A protein surface that mixes charged side chains with nonpolar ones poses two problems at once. A binder must cover the nonpolar groups closely, yet find a partner for any polar group that it takes away from water. The site considered here, made of helices and loops on an anti-sigma factor antagonist from Prauserella, was of this mixed kind. The binder was a nanobody (VHH).

Target sequence, possibly a single domain of the protein: MTLAAGDDGCVLATVVGELDAATAPALDAEIRALPAGETTALVLDLTRVGFCAAAGISTLLDLLEHTNSMGASLALVADSTPVIRPLELLGLADRFTMFPSRSAALASLGTAPAGS

Starting nanobody: QVQLVESGGGLVQAGGSLRLSCAASGSISGVLSTGWYRQAPGKQRELVATIYSSGTIDYADSVKGRFTISRDNAKNTVYLQMNSLKPEDTAVYYCRHLIREGRYNLPYWGQGTQVTVSS

Predicted structure:
């Protein structure tokens, strides 16, 4: 998992491999360490995730709650079955902002109302 | 395309109330959720309240008990009732629809309405 922060407070997190009980705690910890006063959005790129277990789904819900509490938006970048299908089967996909690519997500965040 | 128009902002004394409206123009379908956000001068934008198509509602801690989000599906309008207003609630308020497009959920924003709370 890698993090890149922009000047506008948008953080891009890239997750590779598996999102499960073994890997999800590290993702959760890194996101919770982000500075609340400086973070306006979190773009979570899941396109390179090959497997997403129930613990991974639970972590995504926890991160949605956390970003809401810090006043930040959460957007998922997911175009693959390993993430989208578990979310759809659990009836949870509609909770998340979801873009087809990181470029689409970043373009959309540039048109959202910006902080001064 | 979906166009959102916020209304109901203005100047109000501390302790007062305002009701914001977010109306969609044109025909819309597939709205998954509507959120109200606010941005004060010199501060980052923050989420205030969300109402989901299921009826589930979430509030930021700073507004719980004072603000109420509601939806009138017949009018395609979402409201934010703001009671017990404080000077720190002063901000531009924006609504956002999350709309399903294929397998993706895309955000659409209004242009914002100013709320000013005087002490």
């Amino acid at each position: 998992m890698t993090l890149a922060a922009g000047d506008d407070g948008c953080v891009l997190a890239t997750v590779v491999g598996e999102l499960d009980a073994a890997t999800a705690p590290a993702l959760d910890a890194e996101i919770r360490a982000l500075p609340a006063g400086e973070t306006t959005a979190l773009v979570l790129d899941l396109t390179r995730v090959g497997f997403c277990a129930a613990a991974g789904i639970s972590t995504l819900l926890d991160l949605l709650e956390h970003t809401n509490s810090m006043g930040a938006s959460l957007a998922l970048v997911a175009d693959s079955t390993p993430v989208i299908r578990p979310l759809e089967l659990l009836g949870l996909a509609d909770r998340f902002t979801m873009f087809p690519s990181r470029s689409a997500a970043l373009a959309s965040l540039g048109t959202a109302p910006a902080g001064s | 395309q979906v166009q959102l128009v916020e209304s109901g902002g203005g100047l109000v004394q501390a302790g007062g109330s305002l009701r914001l409206s977010c109306a969609a123009s044109g025909s819309i379908s597939g709205v998954l959720s509507t959120g109200w956000y606010r941005q004060a001068p010199g501060k980052q934008r923050e989420l205030v309240a969300t109402i989901y198509s299921s009826g589930t509602i979430d509030y930021a801690d700073s507004v719980k008990g004072r603000f109420t989000i509601s939806r009138d599906n017949a009018k395609n309008t979402v409201y934010l009732q703001m009671n017990s207003l404080k000077p720190e609630d002063t901000a531009v308020y924006y609504c956002r629809h999350l709309i399903r497009e294929g397998r993706y959920n895309l955000p659409y924003w209004g242009q914002g309405t100013q709320v000013t709370v005087s002490s």

Nothing was assayed: all structures and all effects on binding were predictions from a model. Residues are numbered sequentially along each chain, without an antibody numbering scheme. Each mutation was made in the nanobody and judged against the incumbent, the best design up to that point.

## Trial 1: P107->Q

The P107->Q variant lost much of the starting design's predicted binding strength. In CDR3, proline had rested against target T97 and F99; with glutamine, the model could not place the binder reliably. Proline both offers a nonpolar ring and restricts the backbone, and either property may have been missed.

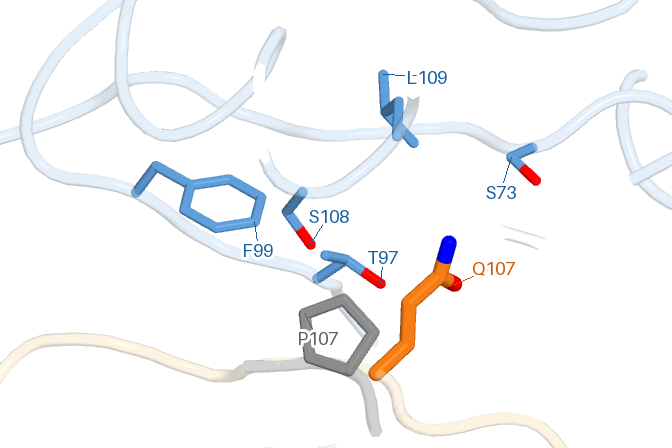
P107->Q near target T97 and F99, with the old side chain in gray, the new one in orange and target residues in blue. Only one of the repeated predictions is pictured each time, with dashes for its possible hydrogen bonds; the text follows the consensus of the predictions, so the two can differ.

## Trial 2: Y104->R

Y104->R made predicted binding weaker. The CDR3 tyrosine had lain against target M98, F99 and P100, and the variant had no dependable docking position. A flexible, charged side chain was probably a poor substitute for a ring on this nonpolar patch.

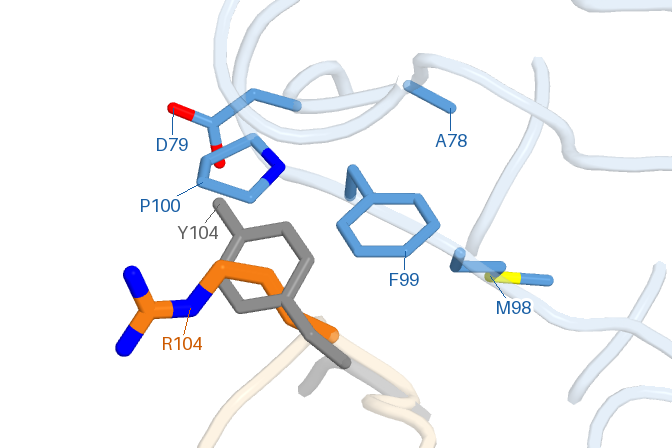
Y104->R beside target M98, F99 and P100.

## Trial 3: Y52->G

For modelled binding, Y52->G was harmful. The CDR2 tyrosine had leaned on target R95, and the arrangement of the complex became uncertain without it. Glycine has no side chain to cover the arginine and may also have loosened the loop.

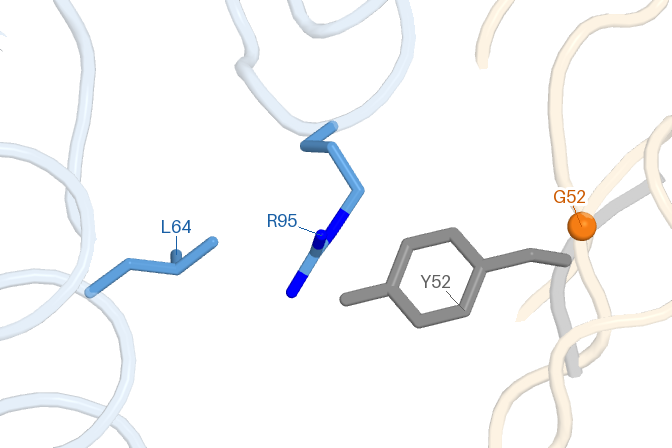
Y52->G with target L64 and R95.

## Trial 4: P107->N

Variant P107->N showed a large loss in predicted affinity. Again no reliable complex formed once the proline against target T97 and F99 was gone. Two amides of different length had now fared alike, suggesting that polarity or backbone freedom mattered more than reach.

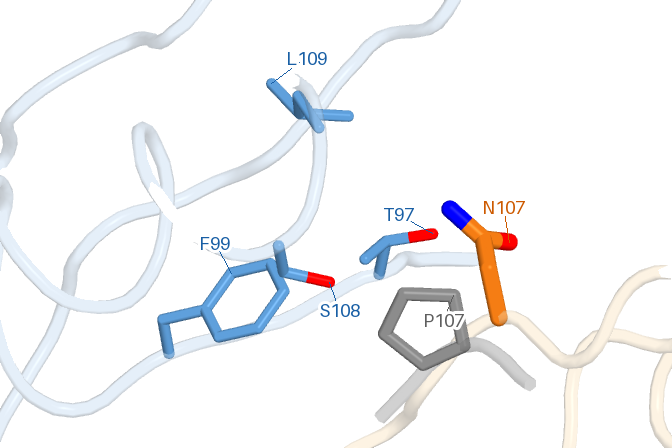
P107->N near target T97 and F99.

## Trial 5: L98->N

Relative to the incumbent, L98->N made the computed interaction much weaker. This CDR3 leucine had pressed against target T97, whereas the variant could not be docked with confidence. Asparagine is close to leucine in size, but its amide is costly to bury and was presumably ill suited to that contact.

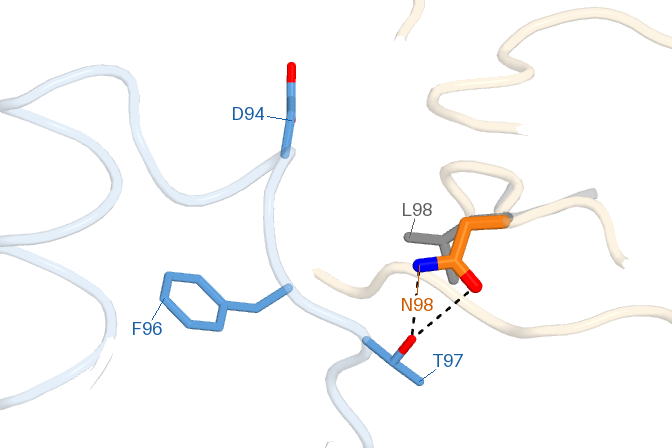
L98->N with target D94, F96 and T97.

## Trial 6: L32->A

When L32->A was introduced, the predicted complex was much tighter. Alanine in CDR1 still touched target D94, as leucine had, and binder S53 gained a hydrogen bond to the same aspartate. The bulkier leucine may have crowded the carboxylate and kept a polar partner away. This variant became the incumbent.

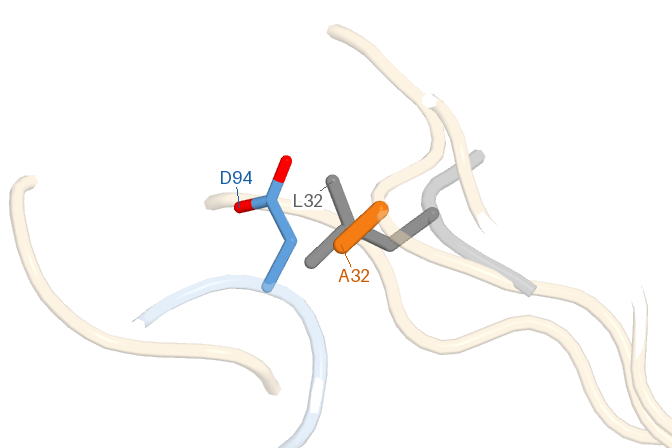
L32->A beside target D94.

## Trial 7: R100->D

The modelled interaction of the R100->D variant lost a great deal of strength against the incumbent. The CDR3 arginine had formed a salt bridge with target D94, while aspartate made no lasting contact with the target. Reversing the charge removed an attraction and probably added a repulsion.

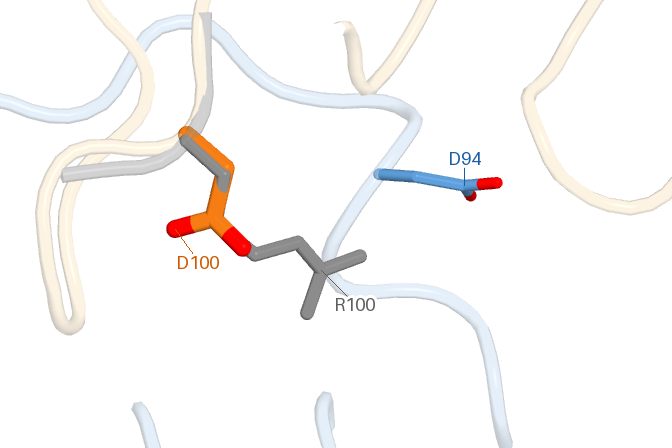
R100->D opposite target D94.

## Trial 8: D58->Y

D58->Y left predicted binding about the same. The CDR2 aspartate had no consistent partner on the target. Tyrosine reached target N68, and binder Q44 gained a hydrogen bond to the backbone of target G71. These added contacts brought no evident benefit, and the mutation was not kept.

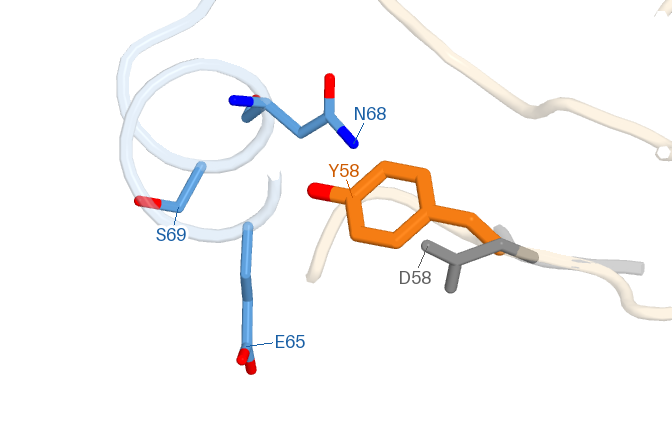
D58->Y near target E65, N68 and S69.

## Trial 9: S33->N

For predicted binding, S33->N was beneficial. Serine in CDR1 had only grazed target D94, but asparagine made a hydrogen bond to that residue's backbone. The longer side chain apparently bridged a gap that the hydroxyl could not. The mutation joined L32->A in the incumbent.

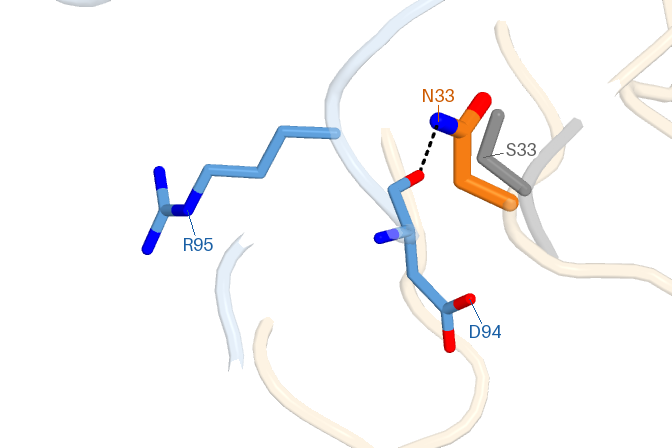
S33->N with target D94 and R95.

## Trial 10: L98->I

Variant L98->I suffered a large loss in computed affinity. Isoleucine lay against target T97 just as leucine had, while binder R45 exchanged a hydrogen bond with target S73 for one with the backbone of target P113. These contacts did not explain so large an effect. Isoleucine branches closer to the backbone, so the position may have required leucine's shape as well as its nonpolar character.

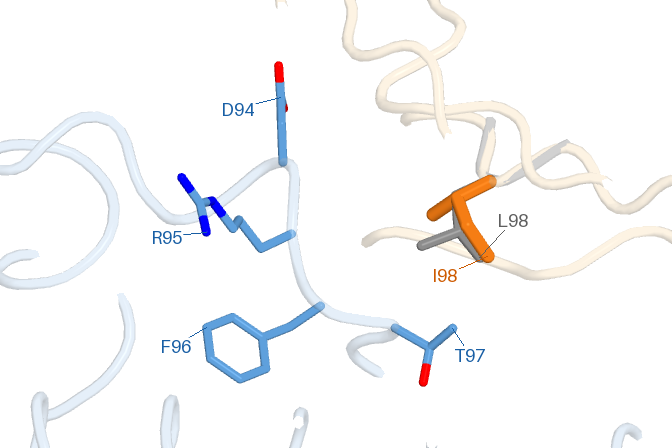
L98->I beside target residues D94 to T97.

## Trial 11: Y104->F

Relative to the incumbent, Y104->F made the predicted interaction neither appreciably stronger nor weaker. Phenylalanine covered the same target residues, M98, F99 and P100. The ring therefore seemed to do the work, with the hydroxyl contributing little. Tyrosine was retained.

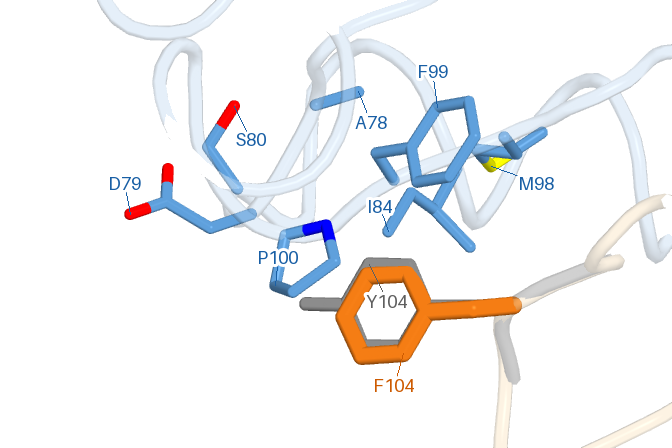
Y104->F with target I84, M98, F99 and P100.

## Trial 12: N105->D

When N105->D was introduced, the modelled complex was much weaker. The CDR3 asparagine had made hydrogen bonds to the backbone of target A93 and F96, and its own backbone had paired with that of target M98. The variant had no trustworthy binding position. Aspartate has nearly the same shape, but its side chain cannot donate hydrogen bonds to backbone carbonyls, a likely cause of the loss.

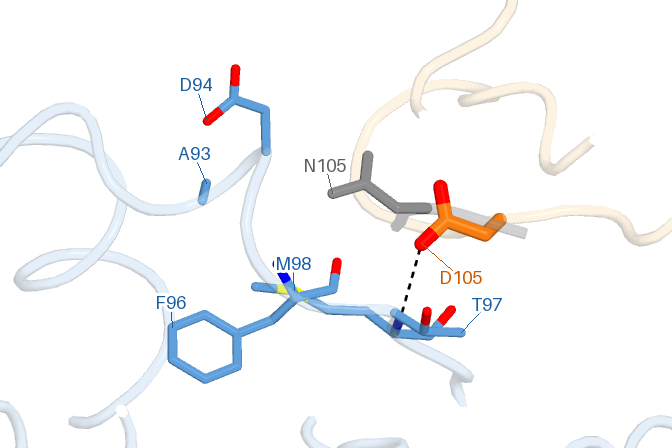
N105->D with target A93, F96 and M98.

## Trial 13: Y52->L

The Y52->L variant gained predicted binding strength over the incumbent. Leucine rested on target R95, as tyrosine had, so the contacts alone did not account for the gain. Together with the glycine result, this suggested that the position needed a side chain but no aromatic ring, perhaps because leucine fitted the arginine's hydrocarbon stem more comfortably. Y52->L was carried forward with L32->A + S33->N.

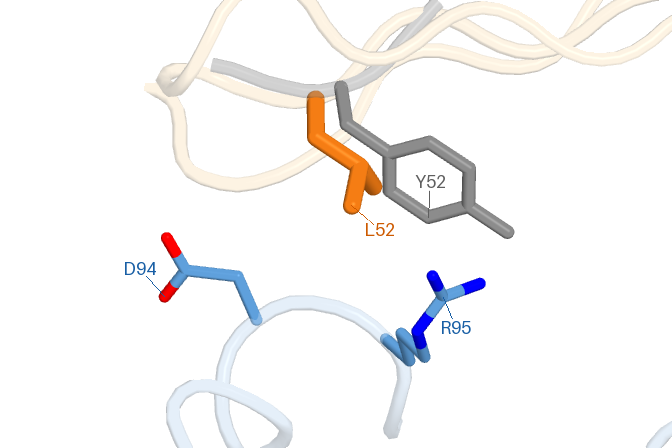
Y52->L near target D94 and R95.

## Trial 14: A32->N

A32->N made computed binding weaker. Asparagine kept alanine's contact with target D94 and added a hydrogen bond to it, but the bond from binder S53 to D94 disappeared. Both leucine and asparagine had thus done worse than alanine, and both lacked the S53 bond. Small size seemed to matter more here than the ability to bond directly.

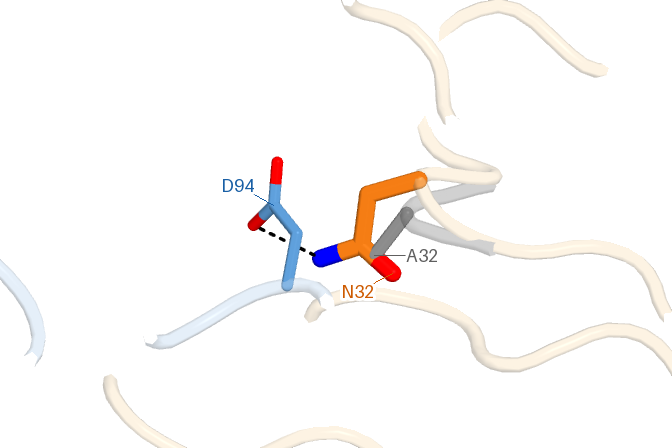
A32->N beside target D94.

## Trial 15: D58->K

For predicted binding, D58->K was very harmful. Aspartate had only brushed target R95. Lysine made hydrogen bonds to the backbone of target A36 and M70 and touched G71, but the nanobody shifted its position. Binder R45, L52 and Y94 lost their contacts with target S73, R95 and P113, respectively. Since tyrosine had been tolerated, the trouble probably lay in the added positive charge or the displacement rather than in losing the aspartate.

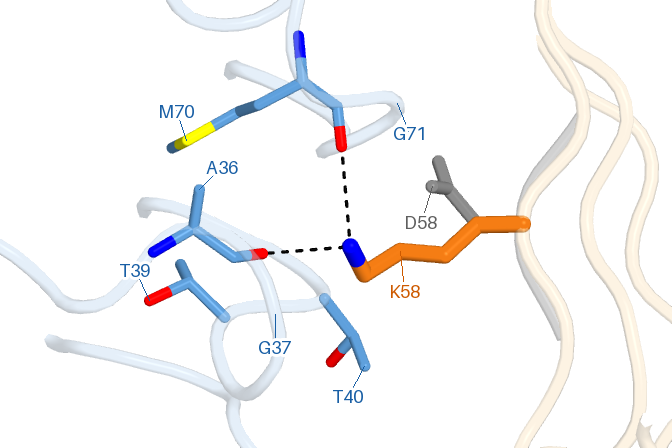
D58->K near target A36, M70 and G71, with the old binder laid onto the new pose.

## Trial 16: Y104->R

Variant Y104->R, now made in the current incumbent, showed a large loss in predicted affinity. Tyrosine had spanned target I84, M98, F99 and P100, whereas arginine touched only P100. The shrunken contact supported the reading of trials 2 and 11, that this patch favored a broad, uncharged ring.

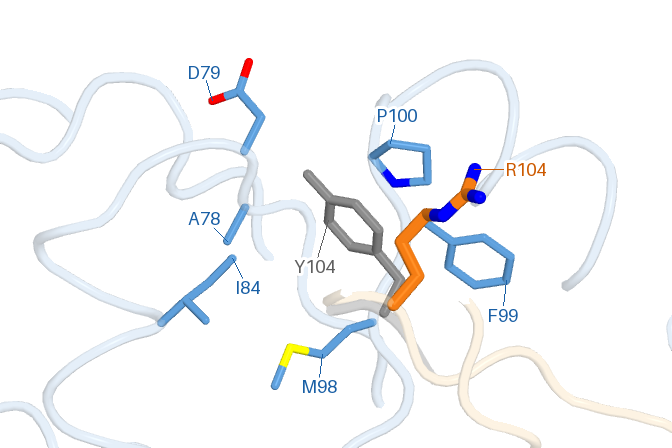
Y104->R with target I84, M98, F99 and P100.

## Trial 17: L98->E

Relative to the incumbent, L98->E made the modelled interaction much weaker. Leucine had fitted against target F96 and T97; glutamate instead formed a hydrogen bond to T97. Binder R96 also bonded to T97, and binder S53 settled against target D94. However, binder R45, L47 and L52 lost their contacts with target S73, N68 and R95. The new polar bonds apparently could not repay the loss of a closely fitting nonpolar side chain.

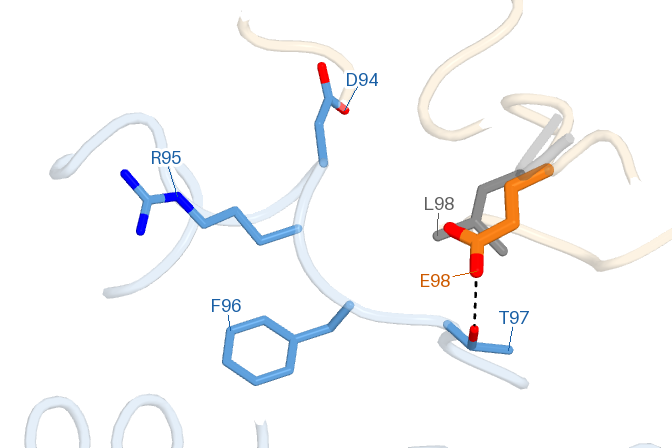
L98->E beside target F96 and T97.

## Trial 18: N105->D

When N105->D was introduced into the current incumbent, the predicted complex was much weaker. Aspartate stayed bonded to the backbone of target M98 and touched T97, but asparagine's bonds to target A93 and F96 were gone and the nanobody moved. Binder L98 and R100 found new contacts with target F99 and F96, respectively, while binder A32 and N33 left target D94 and binder R45 left target S73. The amide had probably helped hold the whole interface in register.

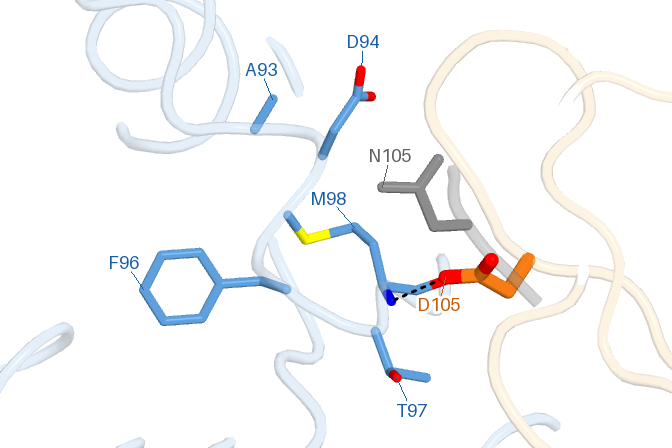
N105->D with target A93, F96, T97 and M98.

## What the target favored

The best design carried L32->A + S33->N + Y52->L. It was predicted to bind much more strongly than the starting nanobody, and its interface was modelled with confidence.

Final nanobody: QVQLVESGGGLVQAGGSLRLSCAASGSISGVANTGWYRQAPGKQRELVATILSSGTIDYADSVKGRFTISRDNAKNTVYLQMNSLKPEDTAVYYCRHLIREGRYNLPYWGQGTQVTVSS

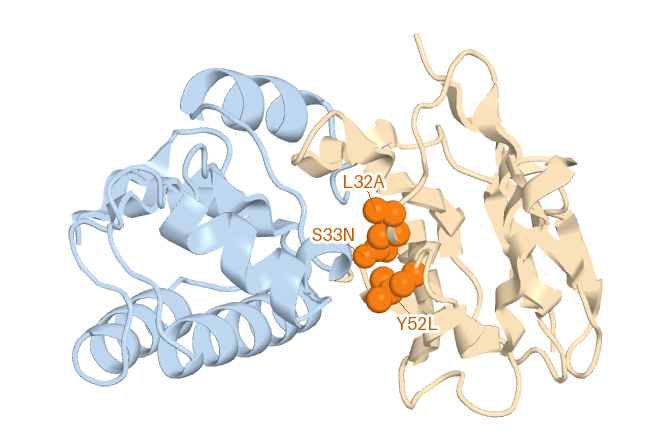
The final complex, with the target in pale blue, the binder in pale orange and the side chains that differ from the start as orange spheres.

The predictions favored a CDR3 closely matched to the target loop from F96 to P100. That meant leucine at binder position 98 against target F96 and T97, proline at 107 against T97 and F99, and tyrosine or phenylalanine at 104 across I84 and M98 to P100. Asparagine at binder position 105 secured the neighboring target backbone. Binder R103, which formed a salt bridge with target E88, and the framework contacts were never varied, so their importance remained untested.

Around target D94, the predictions favored a positive charge at binder position 100, an asparagine at 33 to reach the backbone, and a small side chain at 32 that appeared to leave room for binder S53. Against target R95, leucine was the best residue tried at binder position 52.

They argued against acids at binder positions 98, 100 and 105, amides at 32, 98 and 107, arginine at 104, lysine at 58 and glycine at 52. Even isoleucine was a poor replacement for leucine at 98. A new hydrogen bond was favored when it added to the existing interface, and was best avoided when it displaced contacts already in place.